The target is a NUDIX domain-containing protein from the Terrabacteria group, with the sequence: MEYFDLYDIDRKKLDRTIERSEQVPKDTYRMVIHVCIFNSKGEMLIQQRQSFKKNNPNKWDVSVAGCSQLGENSRQSAEREVFEEIGYKIDLTNTRPYFTFNFETGYDDVYIIEADLNLNELKLQYEEVQAAKWATKDEILKLMDEDKFINYYKSFIECLFEMKNYRGVLKK

The starting design is a 66-residue minibinder with the sequence: NALREAYFADMKDLIEKLKAELKNASEGDKEKVLEKYKPKYEKIQKKHEKVAPQIPFKEFLERLFR

Folding the sequences together gives this model.
Amino acid sequence: MEYFDLYDIDRKKLDRTIERSEQVPKDTYRMVIHVCIFNSKGEMLIQQRQSFKKNNPNKWDVSVAGCSQLGENSRQSAEREVFEEIGYKIDLTNTRPYFTFNFETGYDDVYIIEADLNLNELKLQYEEVQAAKWATKDEILKLMDEDKFINYYKSFIECLFEMKNYRGVLKK
Amino acid sequence: NALREAYFADMKDLIEKLKAELKNASEGDKEKVLEKYKPKYEKIQKKHEKVAPQIPFKEFLERLFR
Repeated sequence: MEYFDLYDIDRKKLDRTIERSEQVPKDTYRMVIHVCIFNSKGEMLIQQRQSFKKNNPNKWDVSVAGCSQLGENSRQSAEREVFEEIGYKIDLTNTRPYFTFNFETGYDDVYIIEADLNLNELKLQYEEVQAAKWATKDEILKLMDEDKFINYYKSFIECLFEMKNYRGVLKK
Repeated sequence: NALREAYFADMKDLIEKLKAELKNASEGDKEKVLEKYKPKYEKIQKKHEKVAPQIPFKEFLERLFR
């Protein structure tokens, strides 16, 4: 059974938890992470959800996404999810998220990393993922137009590709 | 990748058969079905060690059915 820590409006961890299927209590927030992995050619690793998943079957998604588990900070959650979903070990000890979104029931920390992963050596969980590939921005936007990608805002995808080498809001 | 395709083929076959047997099993027999499939799952993991994540059977079941 999966349990999640809850946070307050100041991102301070509370001494409260919920089970995965429970409704997030008012004025509390859970932690979600996204990790976007780019190769040296500027392509993003994307993964295709299994056909038998309850939510968003067969849709393509960014490299890794998941929820923080009990006792994890955002970096630890990102490291664990990348290892579990694709078999790759990363070290985010000294890394801040690229940015953080606030949604109604949580915080969403987005990490960007560069790695020239060998697709043939990935360890993919068949029960979660059916395929992985490198994709350009235009390939992802086309998948979104075809309703074959998780329904992010197109501007989010464009931002990831344009700003992957920069931090903050000012172009360098 | 031929190695991953072979692993995925074995897992697809395992999952299809497991789901079919669970659907046809009485409530009292479902645990016997799972006991039958645990060694089959572990054999697939060993056979495809290079591309198979080493996930325990219990955790695999939780992810498969959520």

The site centres on a target loop running from Leu122 to Val129, flanked by Leu119, Asn120 and Gln130. Binder helix 1 lies along this stretch, with Phe8, Met11, Lys12 and Ile15 around target Tyr126. Binder helix 3 and the C-terminus face target Phe52 and a charged surface that includes Glu2, Arg20, Lys53, Glu84 and Glu128. All structures and effects on binding are computed, not measured.

With Leu3→Glu, Tyr7→Arg and Leu14→Phe, the interface is predicted to be less stable. Binder positions 3 and 14 make no lasting contact before or after. Arg7 forms a salt bridge with target Glu127, but the binder shifts, losing the hydrogen bonds from Asn1 and Arg4 to the backbone of target Asn120 and Leu119. The new charge pair apparently does not repay that loss. The starting sequence remains the working design, the reference for each variant until one improves on it.

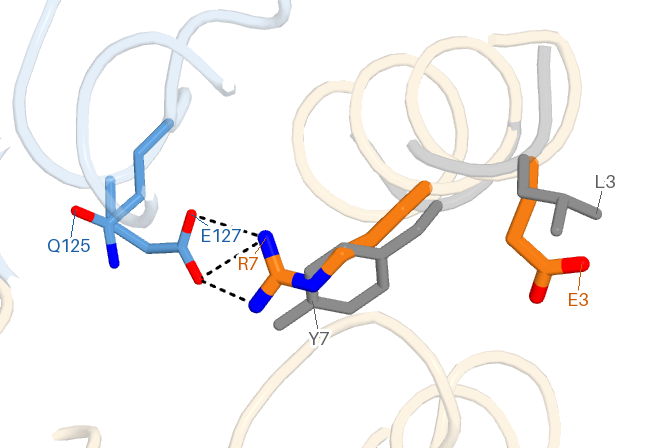
Tyr7→Arg and Leu3→Glu with target Gln125 and Glu127, the old binder laid onto the new pose (old side chains gray, new ones orange, target residues blue). In every panel, a dashed line is a polar contact in that particular model; the description keeps to bonds found in a majority of the models.

Following Arg4→Met and Met11→Gln, predicted affinity decreases. Met4 rests against target Lys123 and Leu124 but cannot donate arginine's hydrogen bonds to the backbone of Leu119 and Leu122. Gln11 still meets target Tyr126, though with a more polar side chain. Either change could be responsible.

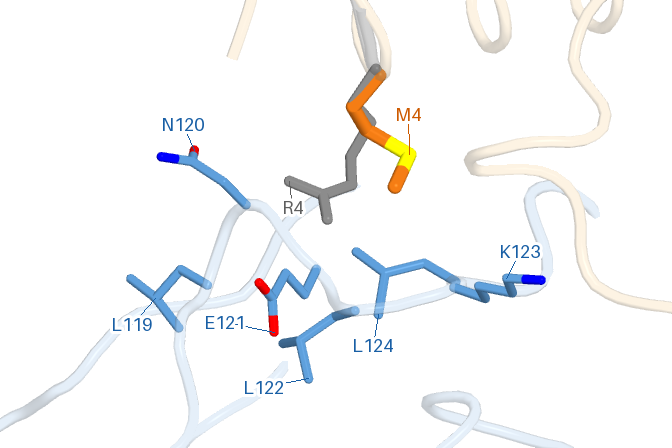
Arg4→Met beside target residues Leu119 to Leu124.

With Arg4→Pro and Lys50→Ser, modelled binding suffers severely, and the binder cannot be placed reliably. Lys50 only grazes target Lys123, so position 4 is the likelier cause: proline lacks arginine's hydrogen-bond donors and may distort helix 1.

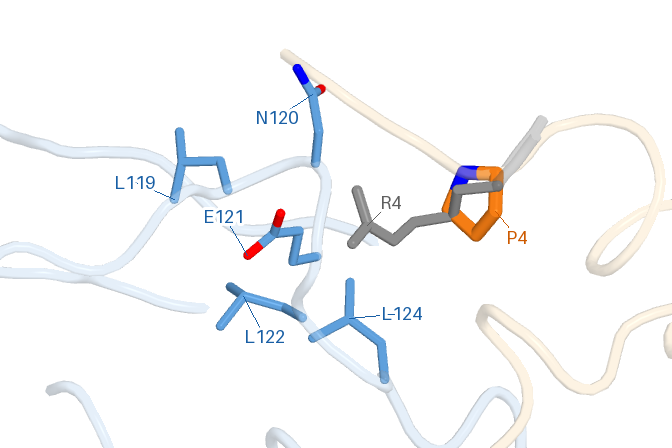
Arg4→Pro with target Leu119, Leu122 and Leu124.

After Arg4→Tyr alone, the computed interface is far less stable, with no dependable binding geometry. This isolates the importance of Arg4. An aromatic ring with one hydroxyl presumably cannot replace a flexible guanidinium side chain that reaches the backbone carbonyls of target Leu119 and Leu122.

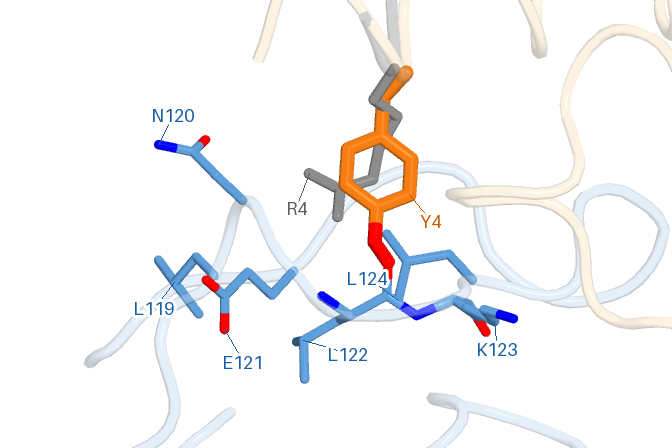
Arg4→Tyr beside target residues Leu119 to Leu124.

Expected affinity following Val51→Glu and Phe60→Lys decreases sharply, and the binder's position becomes uncertain. Val51 sits at the edge of target Asn120 and Leu122 to Leu124, while Phe60 lies against Glu127. Putting charges at these nonpolar positions may disturb the interface or the binder's own fold.

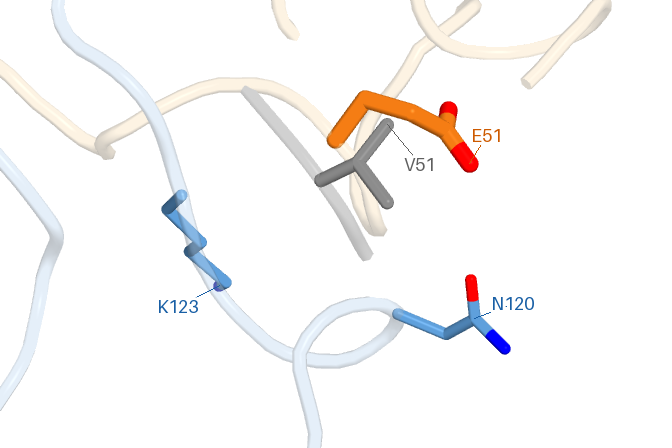
Val51→Glu with target Asn120 and Lys123.

With Phe8→Trp, Arg63→Gln and Leu64→Arg, predicted binding suffers greatly, and no clear complex emerges. In the working design, Phe8 fits against target Leu124, Tyr126 and Gln130, Arg63 pairs with Glu84, and Leu64 meets Phe52. Added bulk, a lost charge pair and a lost hydrophobic contact could each contribute.

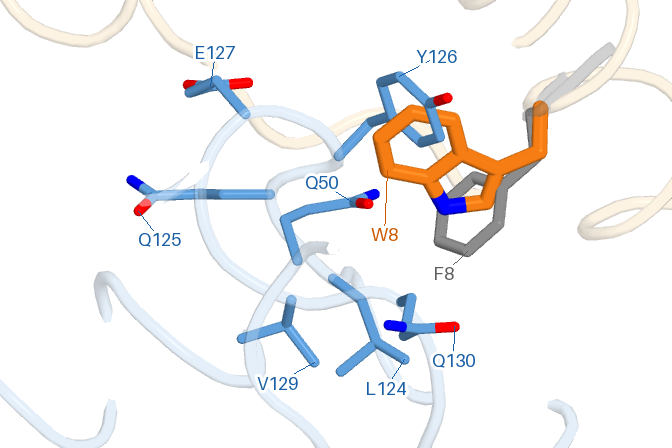
Phe8→Trp, laid onto the earlier pose, with target Leu124, Tyr126 and Gln130.

The modelled interface after Arg4→Glu, Met11→Phe and Ile55→Asn is far less stable, and its geometry is unresolved. Glutamate would offer a negative charge to the target carbonyls that Arg4 engages, a plausible cause given the other position 4 variants. The changes at Met11, beside target Tyr126, and Ile55, near target Gln125, may add to it.

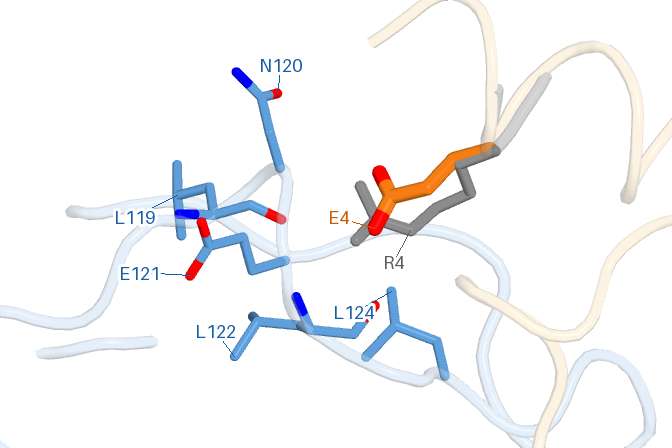
Arg4→Glu, laid onto the earlier pose, with target Leu119, Leu122 and Leu124.

Following Lys12→Arg, Leu14→Phe and Ile15→Val, computed affinity is roughly maintained. Arg12 and Val15 contact target Tyr126 as their predecessors do, and position 14 stays out of the interface. This edge of the Tyr126 cluster seems to tolerate conservative changes, but they are not carried forward.

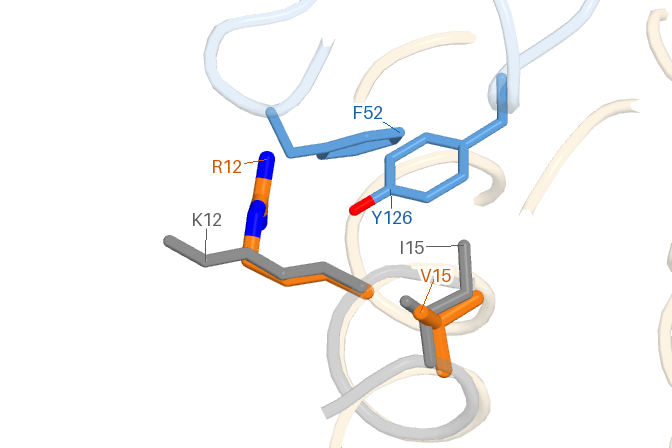
Ile15→Val and Lys12→Arg with target Phe52 and Tyr126.

With Val51→Ala and Glu62→Ile, predicted binding improves. Glu62 only brushes target Met1, whereas Ile62 rests against Glu2 and removes a negative charge from its vicinity. Ala51 stays in light contact with the target loop, and its smaller size may let the binder settle closer: Tyr7 now meets target Tyr126, Ile55 meets Glu84, and Glu49 makes a backbone hydrogen bond to Lys123. Neither change is isolated, and both enter the working design.

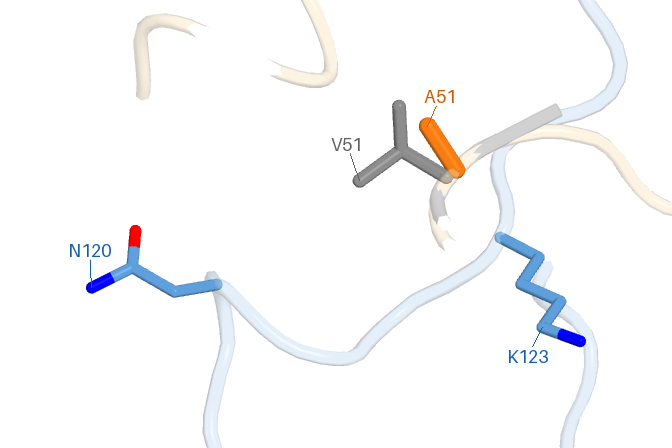
Val51→Ala with target Asn120 and Lys123.

After Met11→Phe, the interface is expected to be less stable. Phe11 still lies against target Tyr126, and binder Tyr7 even gains hydrogen bonds to the loop backbone, so the contacts do not explain the result. Flexible methionine may simply fit the tyrosine ring better.

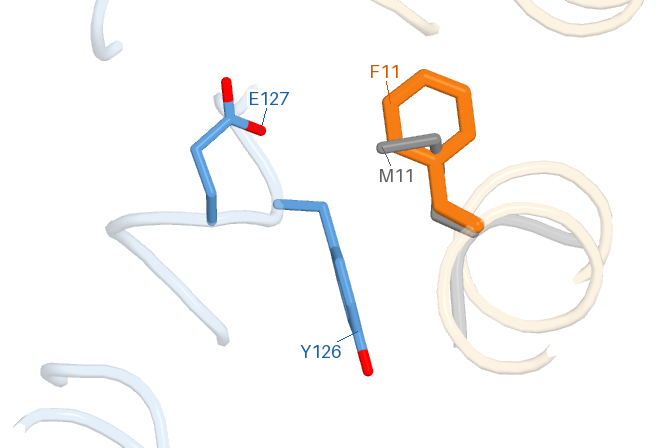
Met11→Phe with target Tyr126 and Glu127.

Modelled affinity following Asn1→Tyr and Ile62→Asn decreases. Tyr1 leans on target Leu119 and Asn120 but gives up asparagine's hydrogen bonds to the Asn120 backbone and side chain. Asn62 keeps the contact with target Glu2 and adds a hydrogen bond to the Met1 backbone. The loss at position 1 is the more visible cost, although the two changes are not separated.

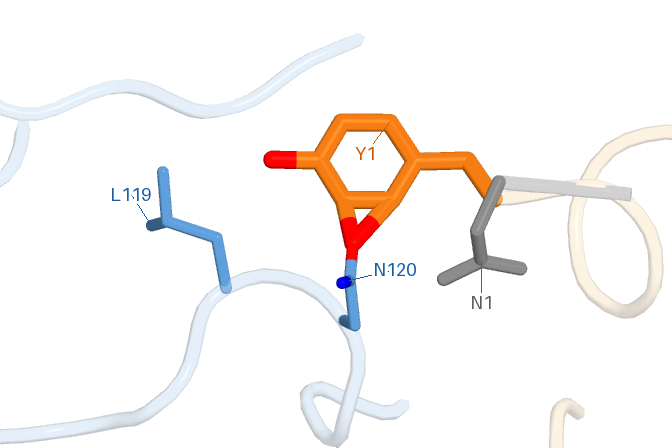
Asn1→Tyr with target Leu119 and Asn120.

With Lys12→Asp and Pro53→Asn, computed binding suffers severely, leaving no trustworthy placement. Pro53 sits against target Lys123, Leu124 and Gln125, and its rigid ring probably also shapes the binder loop. Aspartate, meanwhile, lacks the long aliphatic stem that Lys12 can lay against target Tyr126. Both losses may matter.

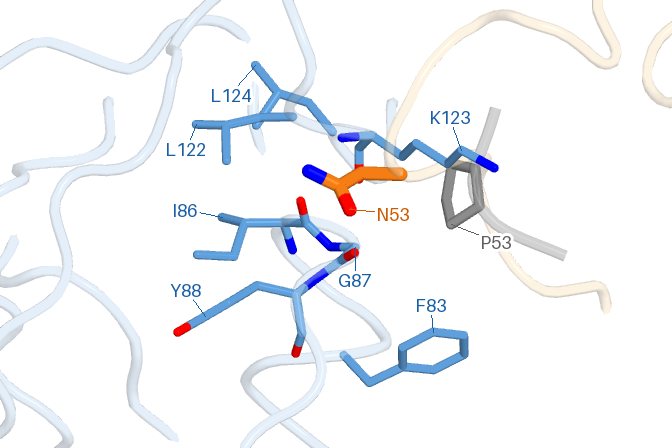
Pro53→Asn, laid onto the earlier pose, with target Phe83, Lys123 and Leu124.

The interface after Asn1→Ser, Tyr7→Arg and Glu49→Pro is predicted to be far less stable. Ser1 retains a hydrogen bond to the target Asn120 backbone, but Arg7 only skims Tyr126 and Pro49 loses the backbone bond to Lys123. Binder Pro53 also trades target Leu124 and Gln125 for Phe83, suggesting that the binder loop has slipped from its seat.

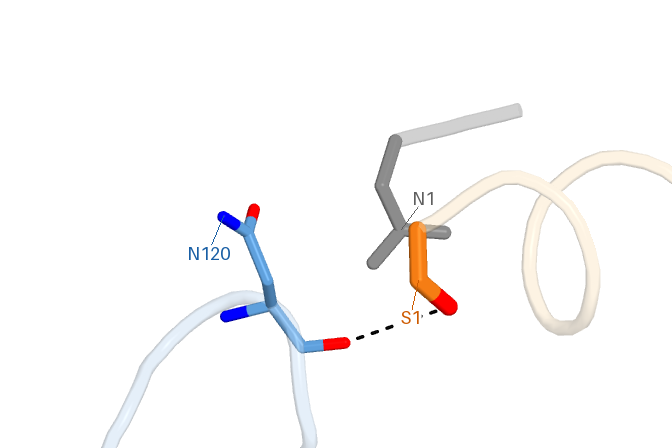
Asn1→Ser with target Asn120.

Following Leu64→Ile, expected affinity is about the same. The side chain exchanges target Phe52 for Glu127, which binder Arg63 now also touches, while Asn1 fits less closely against target Asn120. These shifts appear to cancel, and the working design keeps Leu64.

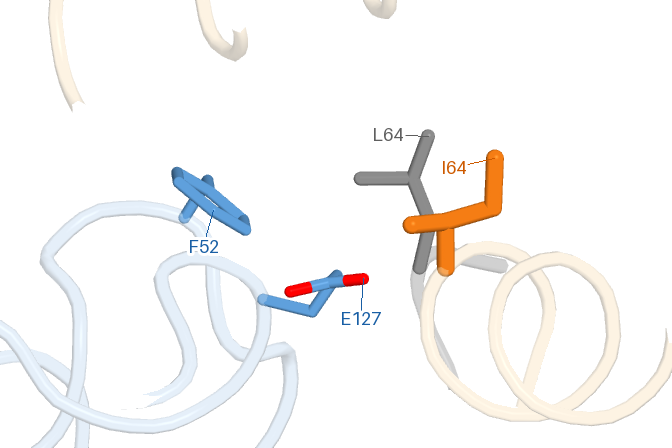
Leu64→Ile with target Phe52 and Glu127.

With Phe8→Tyr, Glu49→Tyr and Glu59→Ala, modelled binding suffers. Tyr8 gains a hydrogen bond to the target Val129 backbone but loses Leu124, and binder Lys12 leaves Tyr126. Tyr49 preserves the backbone bond to target Lys123, and Ala59 removes a negative charge near Glu2 and Glu84. Those two changes look benign, so suspicion falls on position 8.

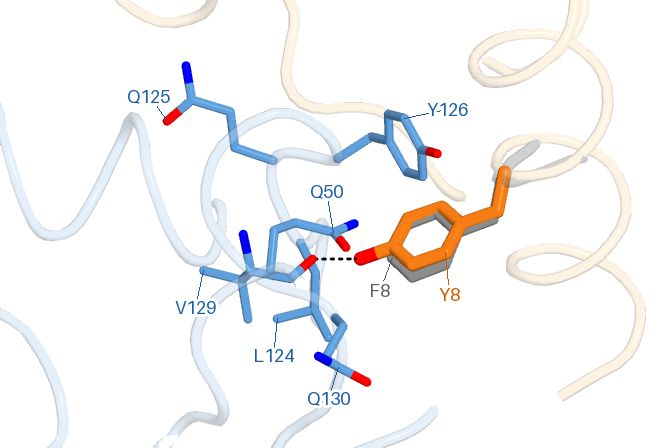
Phe8→Tyr with target Leu124, Tyr126, Val129 and Gln130.

After Phe8→Tyr alone, the computed interface is again less stable. The ring makes the same exchange of target Leu124 for a bond to Val129, and binder Leu64 loses Phe52. Satisfying the added hydroxyl probably draws the ring off a hydrophobic contact worth more than the new hydrogen bond.

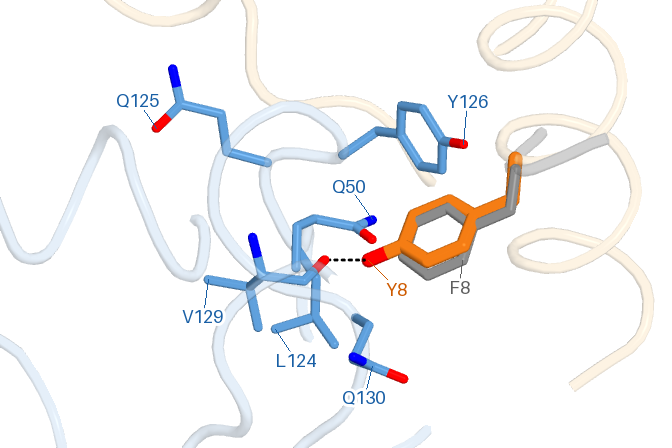
Phe8→Tyr with target Gln50, Leu124, Tyr126 and Val129.

Predicted affinity following Arg66→Val increases. Arg66 forms salt bridges with target Glu2 and Glu128, but also lies near the positive Arg20 and Lys53. Val66 keeps the contact with Arg20 without that repulsion, and binder Arg63 switches its salt bridge from Glu84 to Glu2, though it now approaches Arg20 itself. A small neutral residue seems to suit this mixed-charge spot better, and Val66 joins the working design.

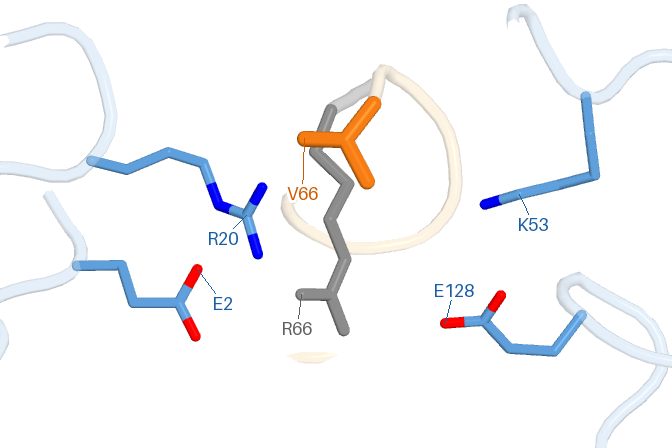
Arg66→Val with target Glu2, Arg20, Lys53 and Glu128.

With Ala52→Ser, modelled binding is essentially unaffected. Either residue makes only glancing contact with target Lys123, and binder Tyr7 loses its contact with Tyr126 at no evident cost. The working design is unchanged.

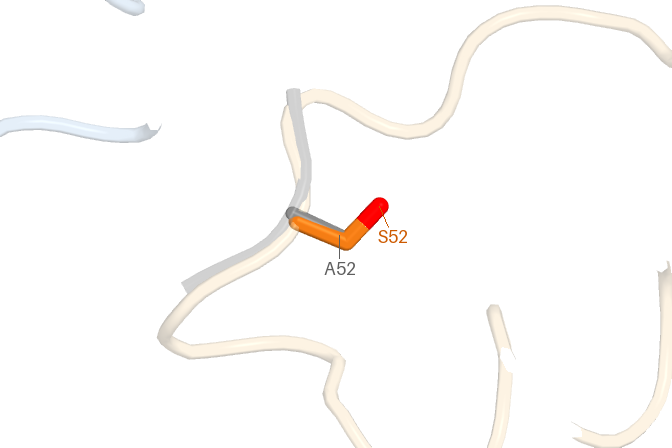
Ala52→Ser, with no target residue close enough to be drawn.

The interface after Gln45→Met, Ala52→Ser and Lys58→Glu is predicted to be more stable. Position 45 stays clear of the target, Ser52 still grazes Lys123, and Glu58 gives up a faint contact with Met1. Elsewhere, binder Tyr7 gains hydrogen bonds to the backbone of target Leu124 and Tyr126, while Lys12 leaves Tyr126 and Ile62 leaves Glu2. Since Ser52 alone is neutral, the gain probably involves Met45 or Glu58 acting indirectly, as their own contacts do not explain it. All three changes are kept.

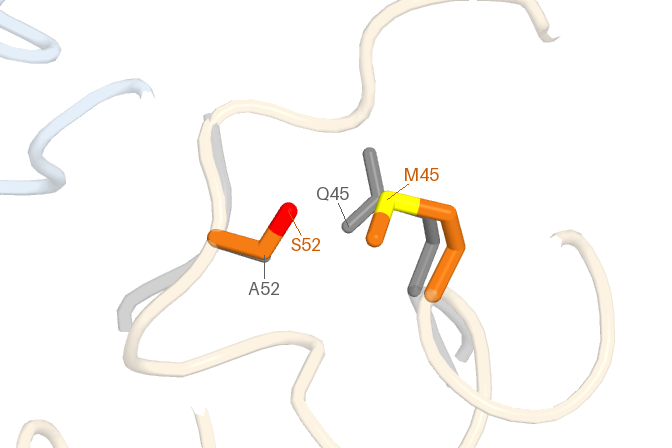
Ala52→Ser and Gln45→Met, with no target residue close enough to be drawn.

The best design carries Gln45→Met, Val51→Ala, Ala52→Ser, Lys58→Glu, Glu62→Ile and Arg66→Val. Its interface is modelled with confidence, and its predicted binding is far better than that of the starting design. Its sequence is: NALREAYFADMKDLIEKLKAELKNASEGDKEKVLEKYKPKYEKIMKKHEKASPQIPFEEFLIRLFV

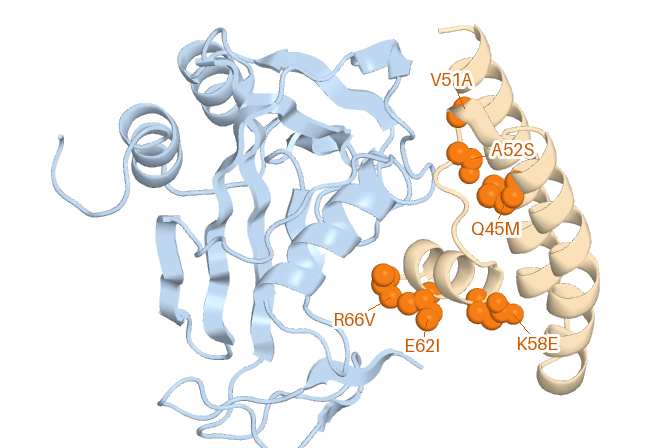
The final complex, with the target pale blue, the binder pale orange and side chains that differ from the start as orange spheres.

Against this target, the predictions favor a binder that hydrogen-bonds to the exposed backbone from Leu119 to Tyr126 and covers Leu124 and Tyr126 with nonpolar side chains. On binder helix 1, single changes support arginine at position 4, phenylalanine at 8 and methionine at 11. Asn1 and Tyr7 add hydrogen bonds, though their support comes from combined changes, and positions 12 and 15 accept conservative replacements. In the binder loop, the favored arrangement has Pro53, a small residue at 51 and a backbone bond from position 49 to target Lys123. Toward the C-terminus, it has hydrophobic residues at 60, 62 and 64, Arg63 for a salt bridge, and neutral valine at 66.

The predictions disfavor replacing binder Arg4, adding a hydroxyl to Phe8, placing phenylalanine at 11 or keeping arginine at 66 beside target Arg20 and Lys53. Less certainly, they disfavor arginine at 7, proline at 49, charges at 51 or 60, and the loss of Pro53. A new hydrogen bond or salt bridge tends not to help predicted binding when it displaces an existing contact with the target's Leu119 to Tyr126 stretch.